# Fitting an antibody to a sulfur carrier's mixed surface

A surface that sets greasy side chains beside charged ones poses an awkward problem: a binder must cover the first without stranding the second away from water. The bacterial molybdopterin synthase sulfur carrier subunit offered such a site, along with a glycine-containing tail that in places had only backbone to grip.

The target sequence: MTVKVRFFAVLRERTGVSSTVLTFEGSPSVHEAWQLLQQQYPVLGPFSECVTFAVNREYVNQHHRLHDGDELALIPPVSGGCDREVQ

The starting antibody Fv: VH: EVQLQQSGAELVKPGASVKISCKASGYTSTFVYDNWVKQSRGKSLEWIGYIEPSLDKTNYNQRFKGKATLTVDKSSSTAYIQLNSLTSEDSAVYYCARIVMEESDAMAYWGQGTSVTVSS VL: DIVMTQTTSSLSASLGDRVTISCRASQDVSDLVNWYQQKPDGTVKLLLYYTSSLQSGVPSRFSGSGSGTDYSLTISNLEPEDIATYYCQQVKYSPLTFGGGTKLEIK

All structures and outcomes here came from computation, and real binding may differ. Antibody residues carry H: or L: for the heavy or light chain, and target residues have no prefix. Numbering runs sequentially along each chain. In each round, a script altered the running best.

## The hydrophobic patch and the edge of the tail

In round 1, H:F31W/L:Y93F made predicted binding weaker. Tryptophan covered the same patch as H:F31, made of F8, A54, R57, Y59 and I75. Without its hydroxyl, L:F93 left R84 and only grazed S79 and D83, while H:E102 lost its salt bridge to R57. Either change could have been responsible.

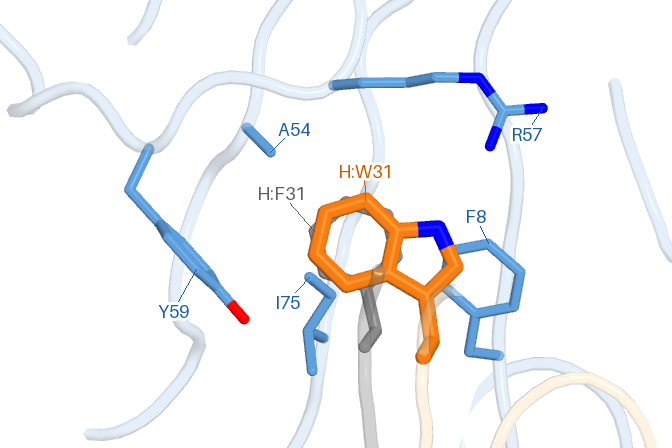
H:F31W beside target F8, A54, R57, Y59 and I75, with the old side chain gray, the new one orange and target residues blue. Dashes in these pictures mark polar contacts in a single prediction; the text goes by what most predictions agree on, which may be fewer bonds.

Round 2, L:S30E/L:S94W, probably gave a worse binder. L:E30 kept the backbone hydrogen bond to R14 but formed no salt bridge. L:W94, like the serine before it, only skimmed the tail, so the larger side chains found no firm new partners.

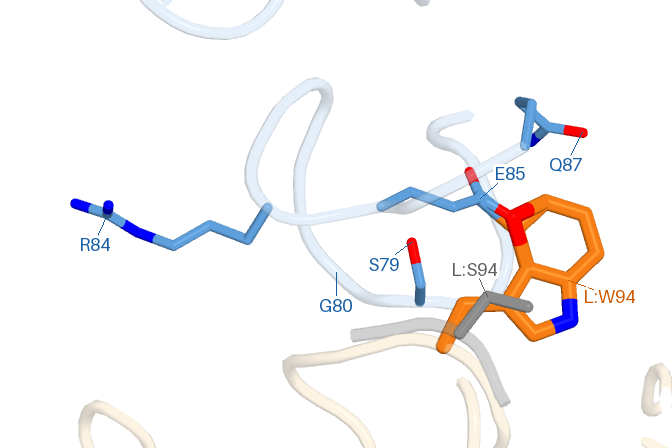
L:S94W with target S79, G80, R84, E85 and Q87.

Against the running best, round 3's H:M101F was predicted to leave a far poorer binder. Methionine in this CDR-H3 position had nestled against A9, I75, P76 and V78, with a backbone hydrogen bond to A9. Phenylalanine kept the other partners but lost A9 entirely, and L:Y93 came off R84. A rigid ring presumably fitted this space less well than a flexible chain.

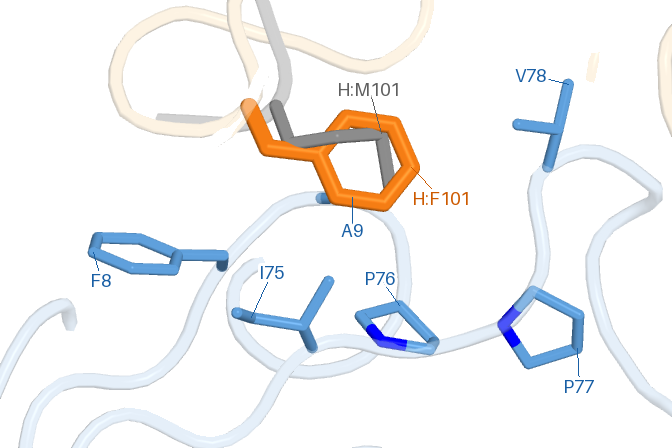
H:M101F among target F8, A9, I75, P76 and V78.

## The helix and its neighboring loops

With L:S53R in round 4, the binder was expected to hold the target more avidly. The CDR-L2 serine had no steady partner, whereas arginine reached E13 on the target's helix and formed a salt bridge, the likely source of the gain. H:M101 also picked up F8, and L:Y93 picked up D83. The change was carried forward.

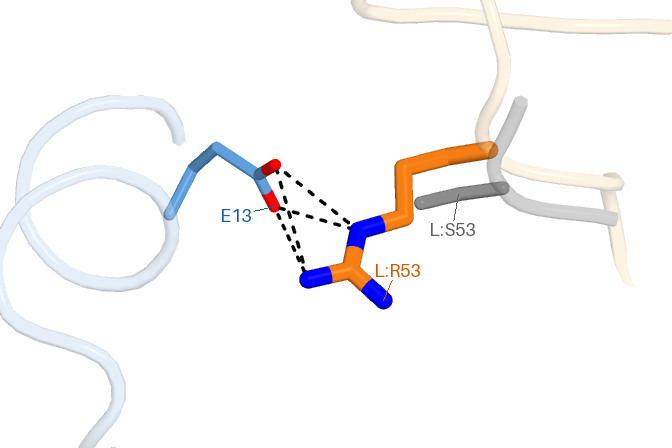
L:S53R and target E13.

Round 5's pair, H:D105T/L:V91S, outperformed the running best in the prediction, and both changes stayed. H:D105 had rested against A9, while threonine lightly brushed A9, P76, P77 and V78. L:S91 kept valine's backbone hydrogen bond to G80, and L:Y50 traded its V10 contacts for a hydrogen bond to R14. Removing a charge from nonpolar surroundings may have helped, though neither change was tested alone.

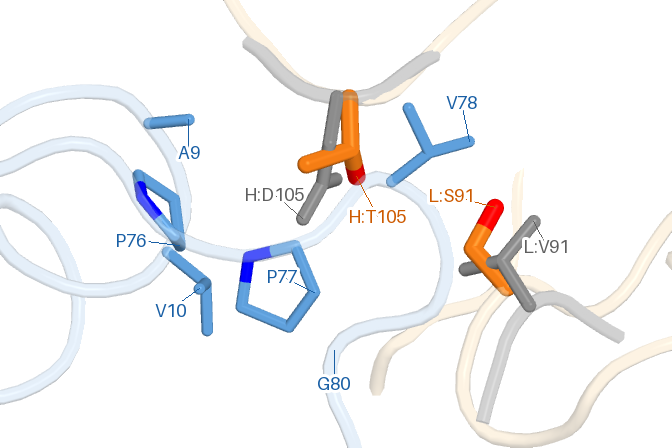
H:D105T and L:V91S with target A9, V10, P76, P77, V78 and G80.

The computed outcome of round 6, H:S54M/H:E103N/L:K92F, was an improvement, and all three joined the running best. H:M54 still leaned on Y59, and H:N103 retained the backbone hydrogen bond to R12. L:F92 preserved lysine's backbone bond to G81 and added packing on G80 and G81, whose lack of side chains lets a ring lie close. Elsewhere, H:T105 settled onto V78 and L:Q27 reached V86 and Q87. The credit could not be divided.

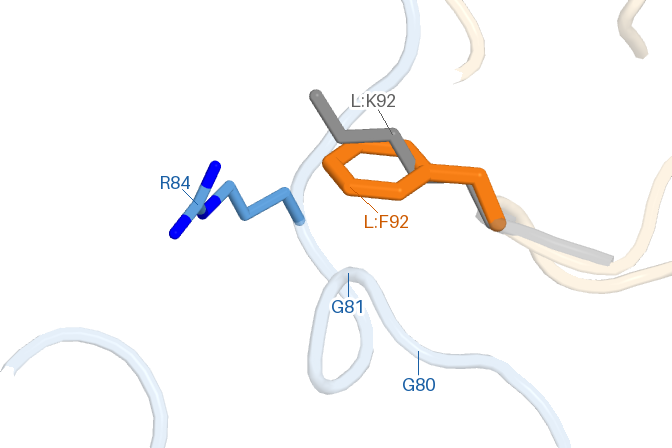
L:K92F beside target G80, G81 and R84.

## The two tyrosines at V78 and R14

In round 7, H:Y33R/H:N103F/L:Y50D made modelled binding much weaker. H:R33 stayed on V78 and added a hydrogen bond to its backbone, and H:F103 kept the backbone link to R12. L:D50, however, gave up tyrosine's contacts with E13 and R14 and touched V10 instead. H:M101 also slipped off F8 and P76. Placing an acid near E13 and a base on greasy V78 may both have been costly.

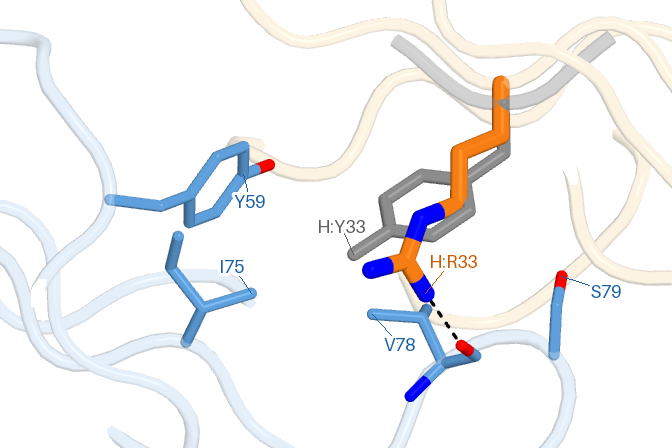
H:Y33R with target Y59, I75, V78 and S79.

Round 8, H:I99L/L:Y50F/L:Y93F, likely produced a worse binder. H:L99 loosened isoleucine's hold on V78. L:F50 lay against E13 and R14 but had no hydroxyl to bond with the arginine. L:F93 kept V86 while losing R84 and E85, suggesting again that tyrosine better suited this charged stretch.

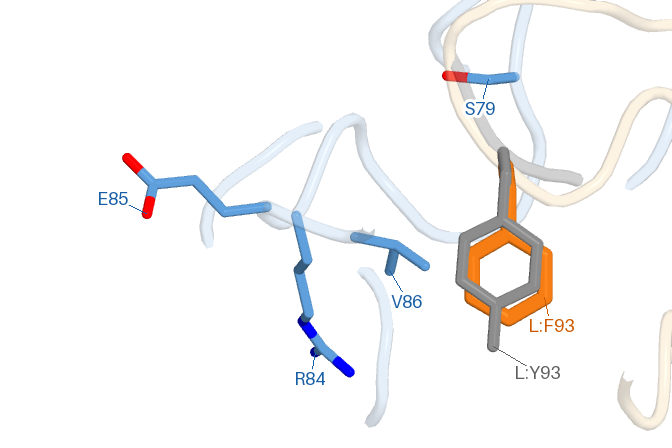
L:Y93F near target S79, R84, E85 and V86.

## The glycines and the arginines

Round 9's H:L55H/L:L32I/L:F92T was predicted to leave a poorer binder than the running best. H:H55 remained on Y59, but L:I32 scarcely reached V10 and no longer covered G80 as leucine had. L:T92 exchanged the glycine contacts for packing and a backbone hydrogen bond with R84. L:I2 and L:Q27 let go of V86, consistent with a less secure tail.

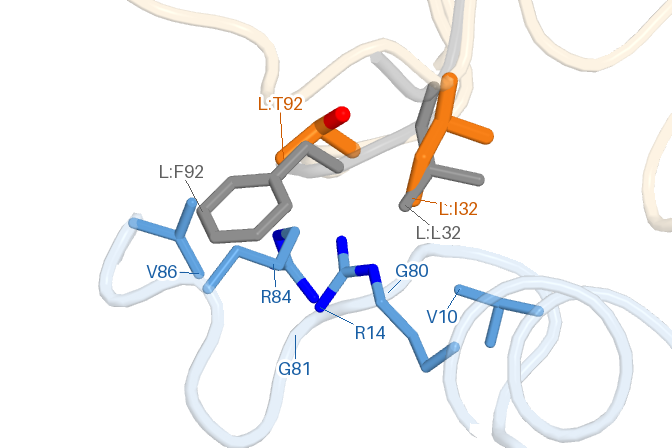
L:F92T and L:L32I with target V10, R14, G80, G81 and R84.

With H:E102D/H:S104F/L:Y50F in round 10, the binder might well engage the target far less avidly. H:E102 had formed salt bridges to R6 and R57 and a backbone hydrogen bond to R12. Aspartate, one carbon shorter, kept only the packing on F8, so reach seemed to matter as well as charge. H:F104 pressed on A9 where serine had grazed it, while L:F50 lost R14. The damage could have been shared.

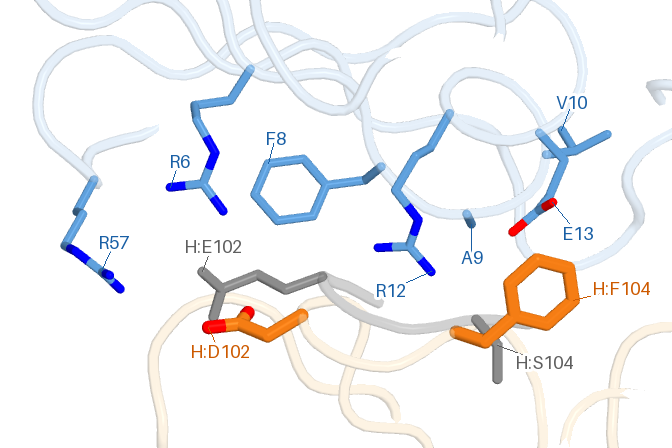
H:E102D and H:S104F with target R6, F8, A9, R12 and R57.

## Around V78 and G80

Round 11's lone change, H:Y33E, fell far below the running best in the prediction. Glutamate still touched V78, but H:M101 and H:T105 both lost that valine, and H:E102 lost R6. The tyrosine probably supported the packing around it in a way that a charged side chain could not.

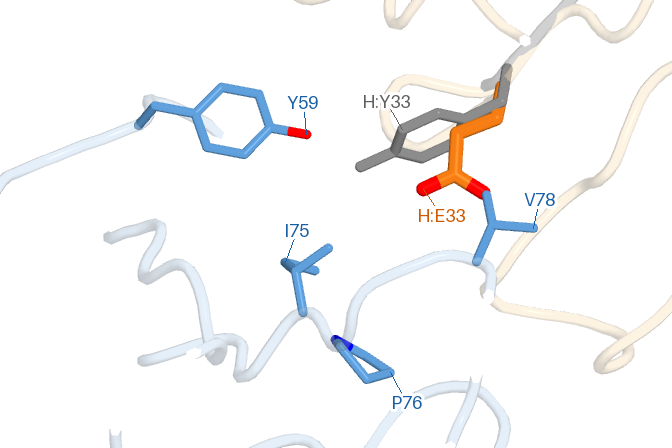
H:Y33E with target Y59, I75, P76 and V78.

In round 12, L:S91G brought essentially no change in computed binding, and serine stayed. Glycine made the same backbone hydrogen bond to G80, as valine had earlier, although L:Q27 lost its packing on Q87. This position apparently worked mainly through its backbone.

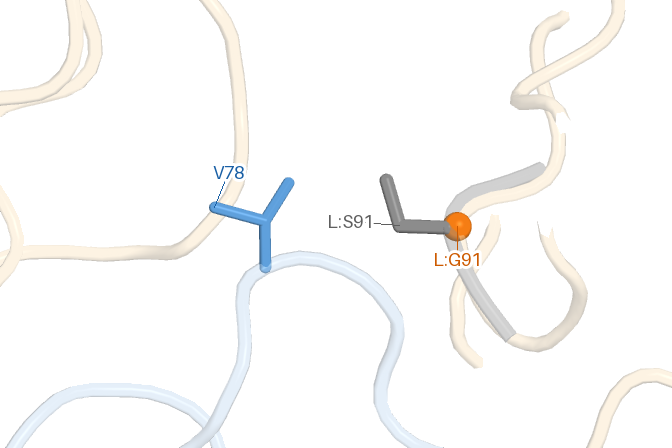
L:S91G and target V78.

## The light chain against the helix

In round 13, H:L55F/H:N103F/L:L32N weakened predicted binding. H:F55 kept Y59, but this time H:F103 lost the backbone bond to R12. Polar L:N32 only brushed V10 and R14, where leucine had rested on V10 and G80. As with isoleucine at this position, L:I2 and L:Q27 released V86, hinting that leucine helped seat the tail.

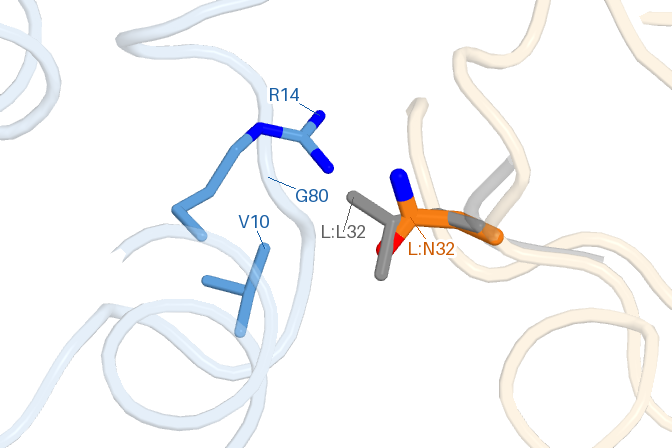
L:L32N near target V10, R14 and G80.

Round 14, L:Y50I, probably yielded a worse binder. Isoleucine touched V10 and E13 but could not hydrogen-bond to R14, and the heavy chain's H:M101, H:E102 and H:T105 lost F8, R6 and V78, respectively. Aspartate and phenylalanine had also dropped the R14 bond, and this isolated change strengthened the case for tyrosine's ring and hydroxyl together.

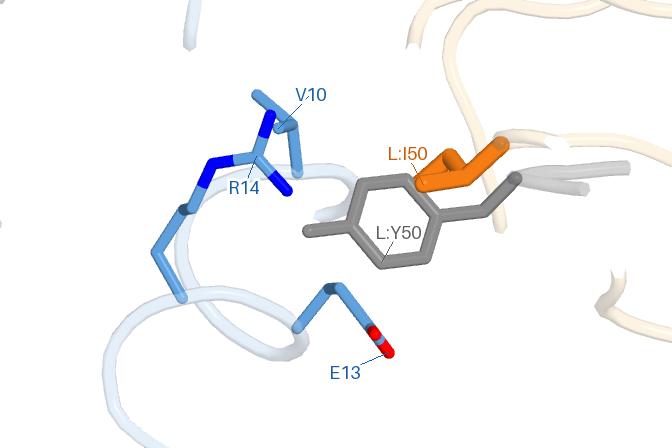
L:Y50I against target V10, E13 and R14.

## The heavy chain at R57, Y59 and V78

Compared with the running best, round 15's H:T30Q/H:Y33F/H:E52L was expected to give a much poorer binder. H:Q30 lost threonine's hydrogen bond to R57. H:L52 abandoned glutamate's hydrogen bond and packing with Y59, making only glancing contact with I75. Although H:F33 stayed on V78, the antibody shifted on the target and H:M101 left P76 and V78. The lost polar bonds may have helped set its orientation.

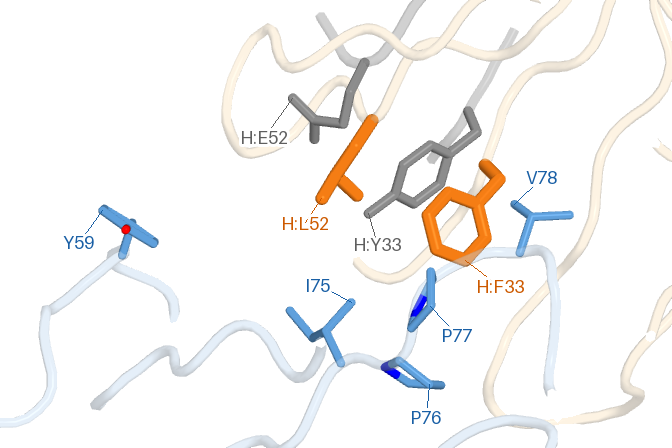
H:Y33F and H:E52L with target Y59, I75, P76, P77 and V78.

With H:Y50D/H:L55N in round 16, the binder might well grip the target far less tightly. The new residues still touched V78 and Y59, respectively, but H:F31 lost R57 and Y59, and H:I99 lost V78. Small polar side chains were presumably poor cover for these surfaces, even with H:Y33 newly reaching P76 and P77.

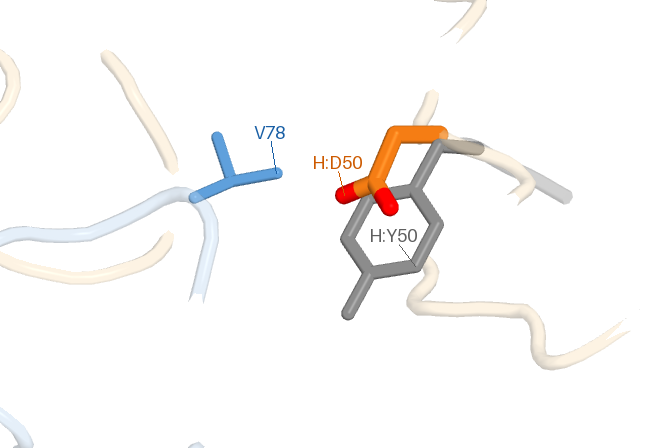
H:Y50D and target V78.

Round 17's pair, H:T30I/L:S30Y, roughly matched the running best in the prediction and was not kept. H:I30 lost the hydrogen bond to R57, while L:Y30 retained serine's backbone bond to R14. H:E102 lost R6, and L:F92 gained a backbone bond to G80. Either these differences were minor or they offset each other.

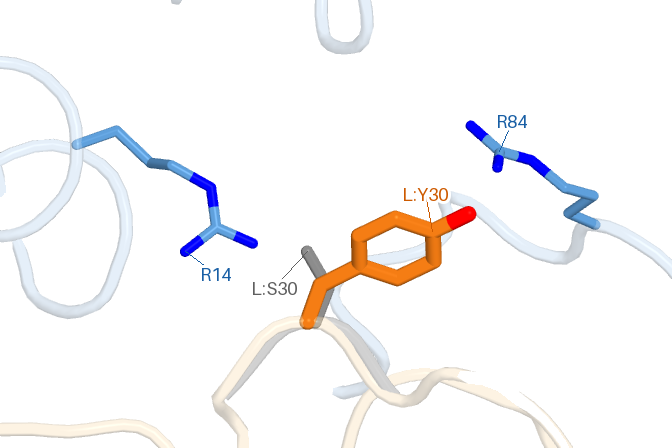
L:S30Y with target R14 and R84.

## The whole interface

The best design emerged from round 6 and was predicted to bind far better than the start, with a confidently modelled interface. It carried H:S54M/H:E103N/H:D105T and L:S53R/L:V91S/L:K92F.

Its sequence: VH: EVQLQQSGAELVKPGASVKISCKASGYTSTFVYDNWVKQSRGKSLEWIGYIEPMLDKTNYNQRFKGKATLTVDKSSSTAYIQLNSLTSEDSAVYYCARIVMENSTAMAYWGQGTSVTVSS VL: DIVMTQTTSSLSASLGDRVTISCRASQDVSDLVNWYQQKPDGTVKLLLYYTSRLQSGVPSRFSGSGSGTDYSLTISNLEPEDIATYYCQQSFYSPLTFGGGTKLEIK

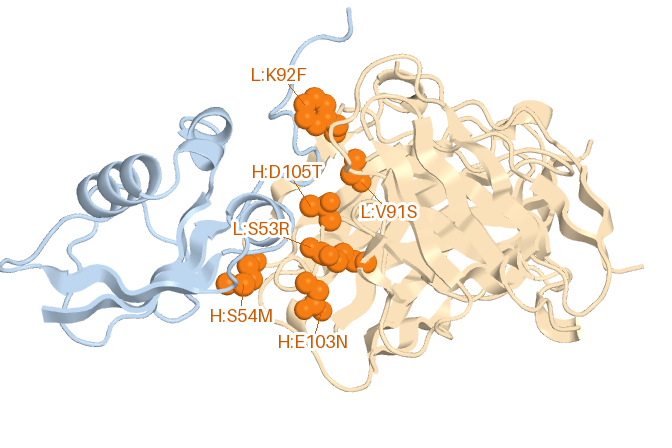
The final complex, with the target pale blue, the binder pale orange and side chains that differ from the start as orange spheres.

The predictions favored close, uncharged packing around F8, P76 and V78. That meant flexible methionine at H:101, phenylalanine at H:31, and tyrosines at H:33 and H:50 alongside H:I99 and H:T105. Around this core, they favored polar groups with enough reach: glutamate at H:102 for R57 and R6, glutamate at H:52 for Y59, arginine at L:53 for E13, and tyrosine at L:50 for R14. The tail was best held by backbone bonds from L:91 and L:92, with L:F92 and L:L32 packed on its glycine stretch and L:Y93 along R84 to V86.

The clearest things to avoid, each tested alone, were phenylalanine at H:101, glutamate at H:33 and isoleucine at L:50. Evidence from combined changes also argued against shortening H:E102, making H:52 hydrophobic, putting an acid at H:50 or replacing L:L32. There appeared to be more freedom at L:91, and possibly at H:30 and L:30.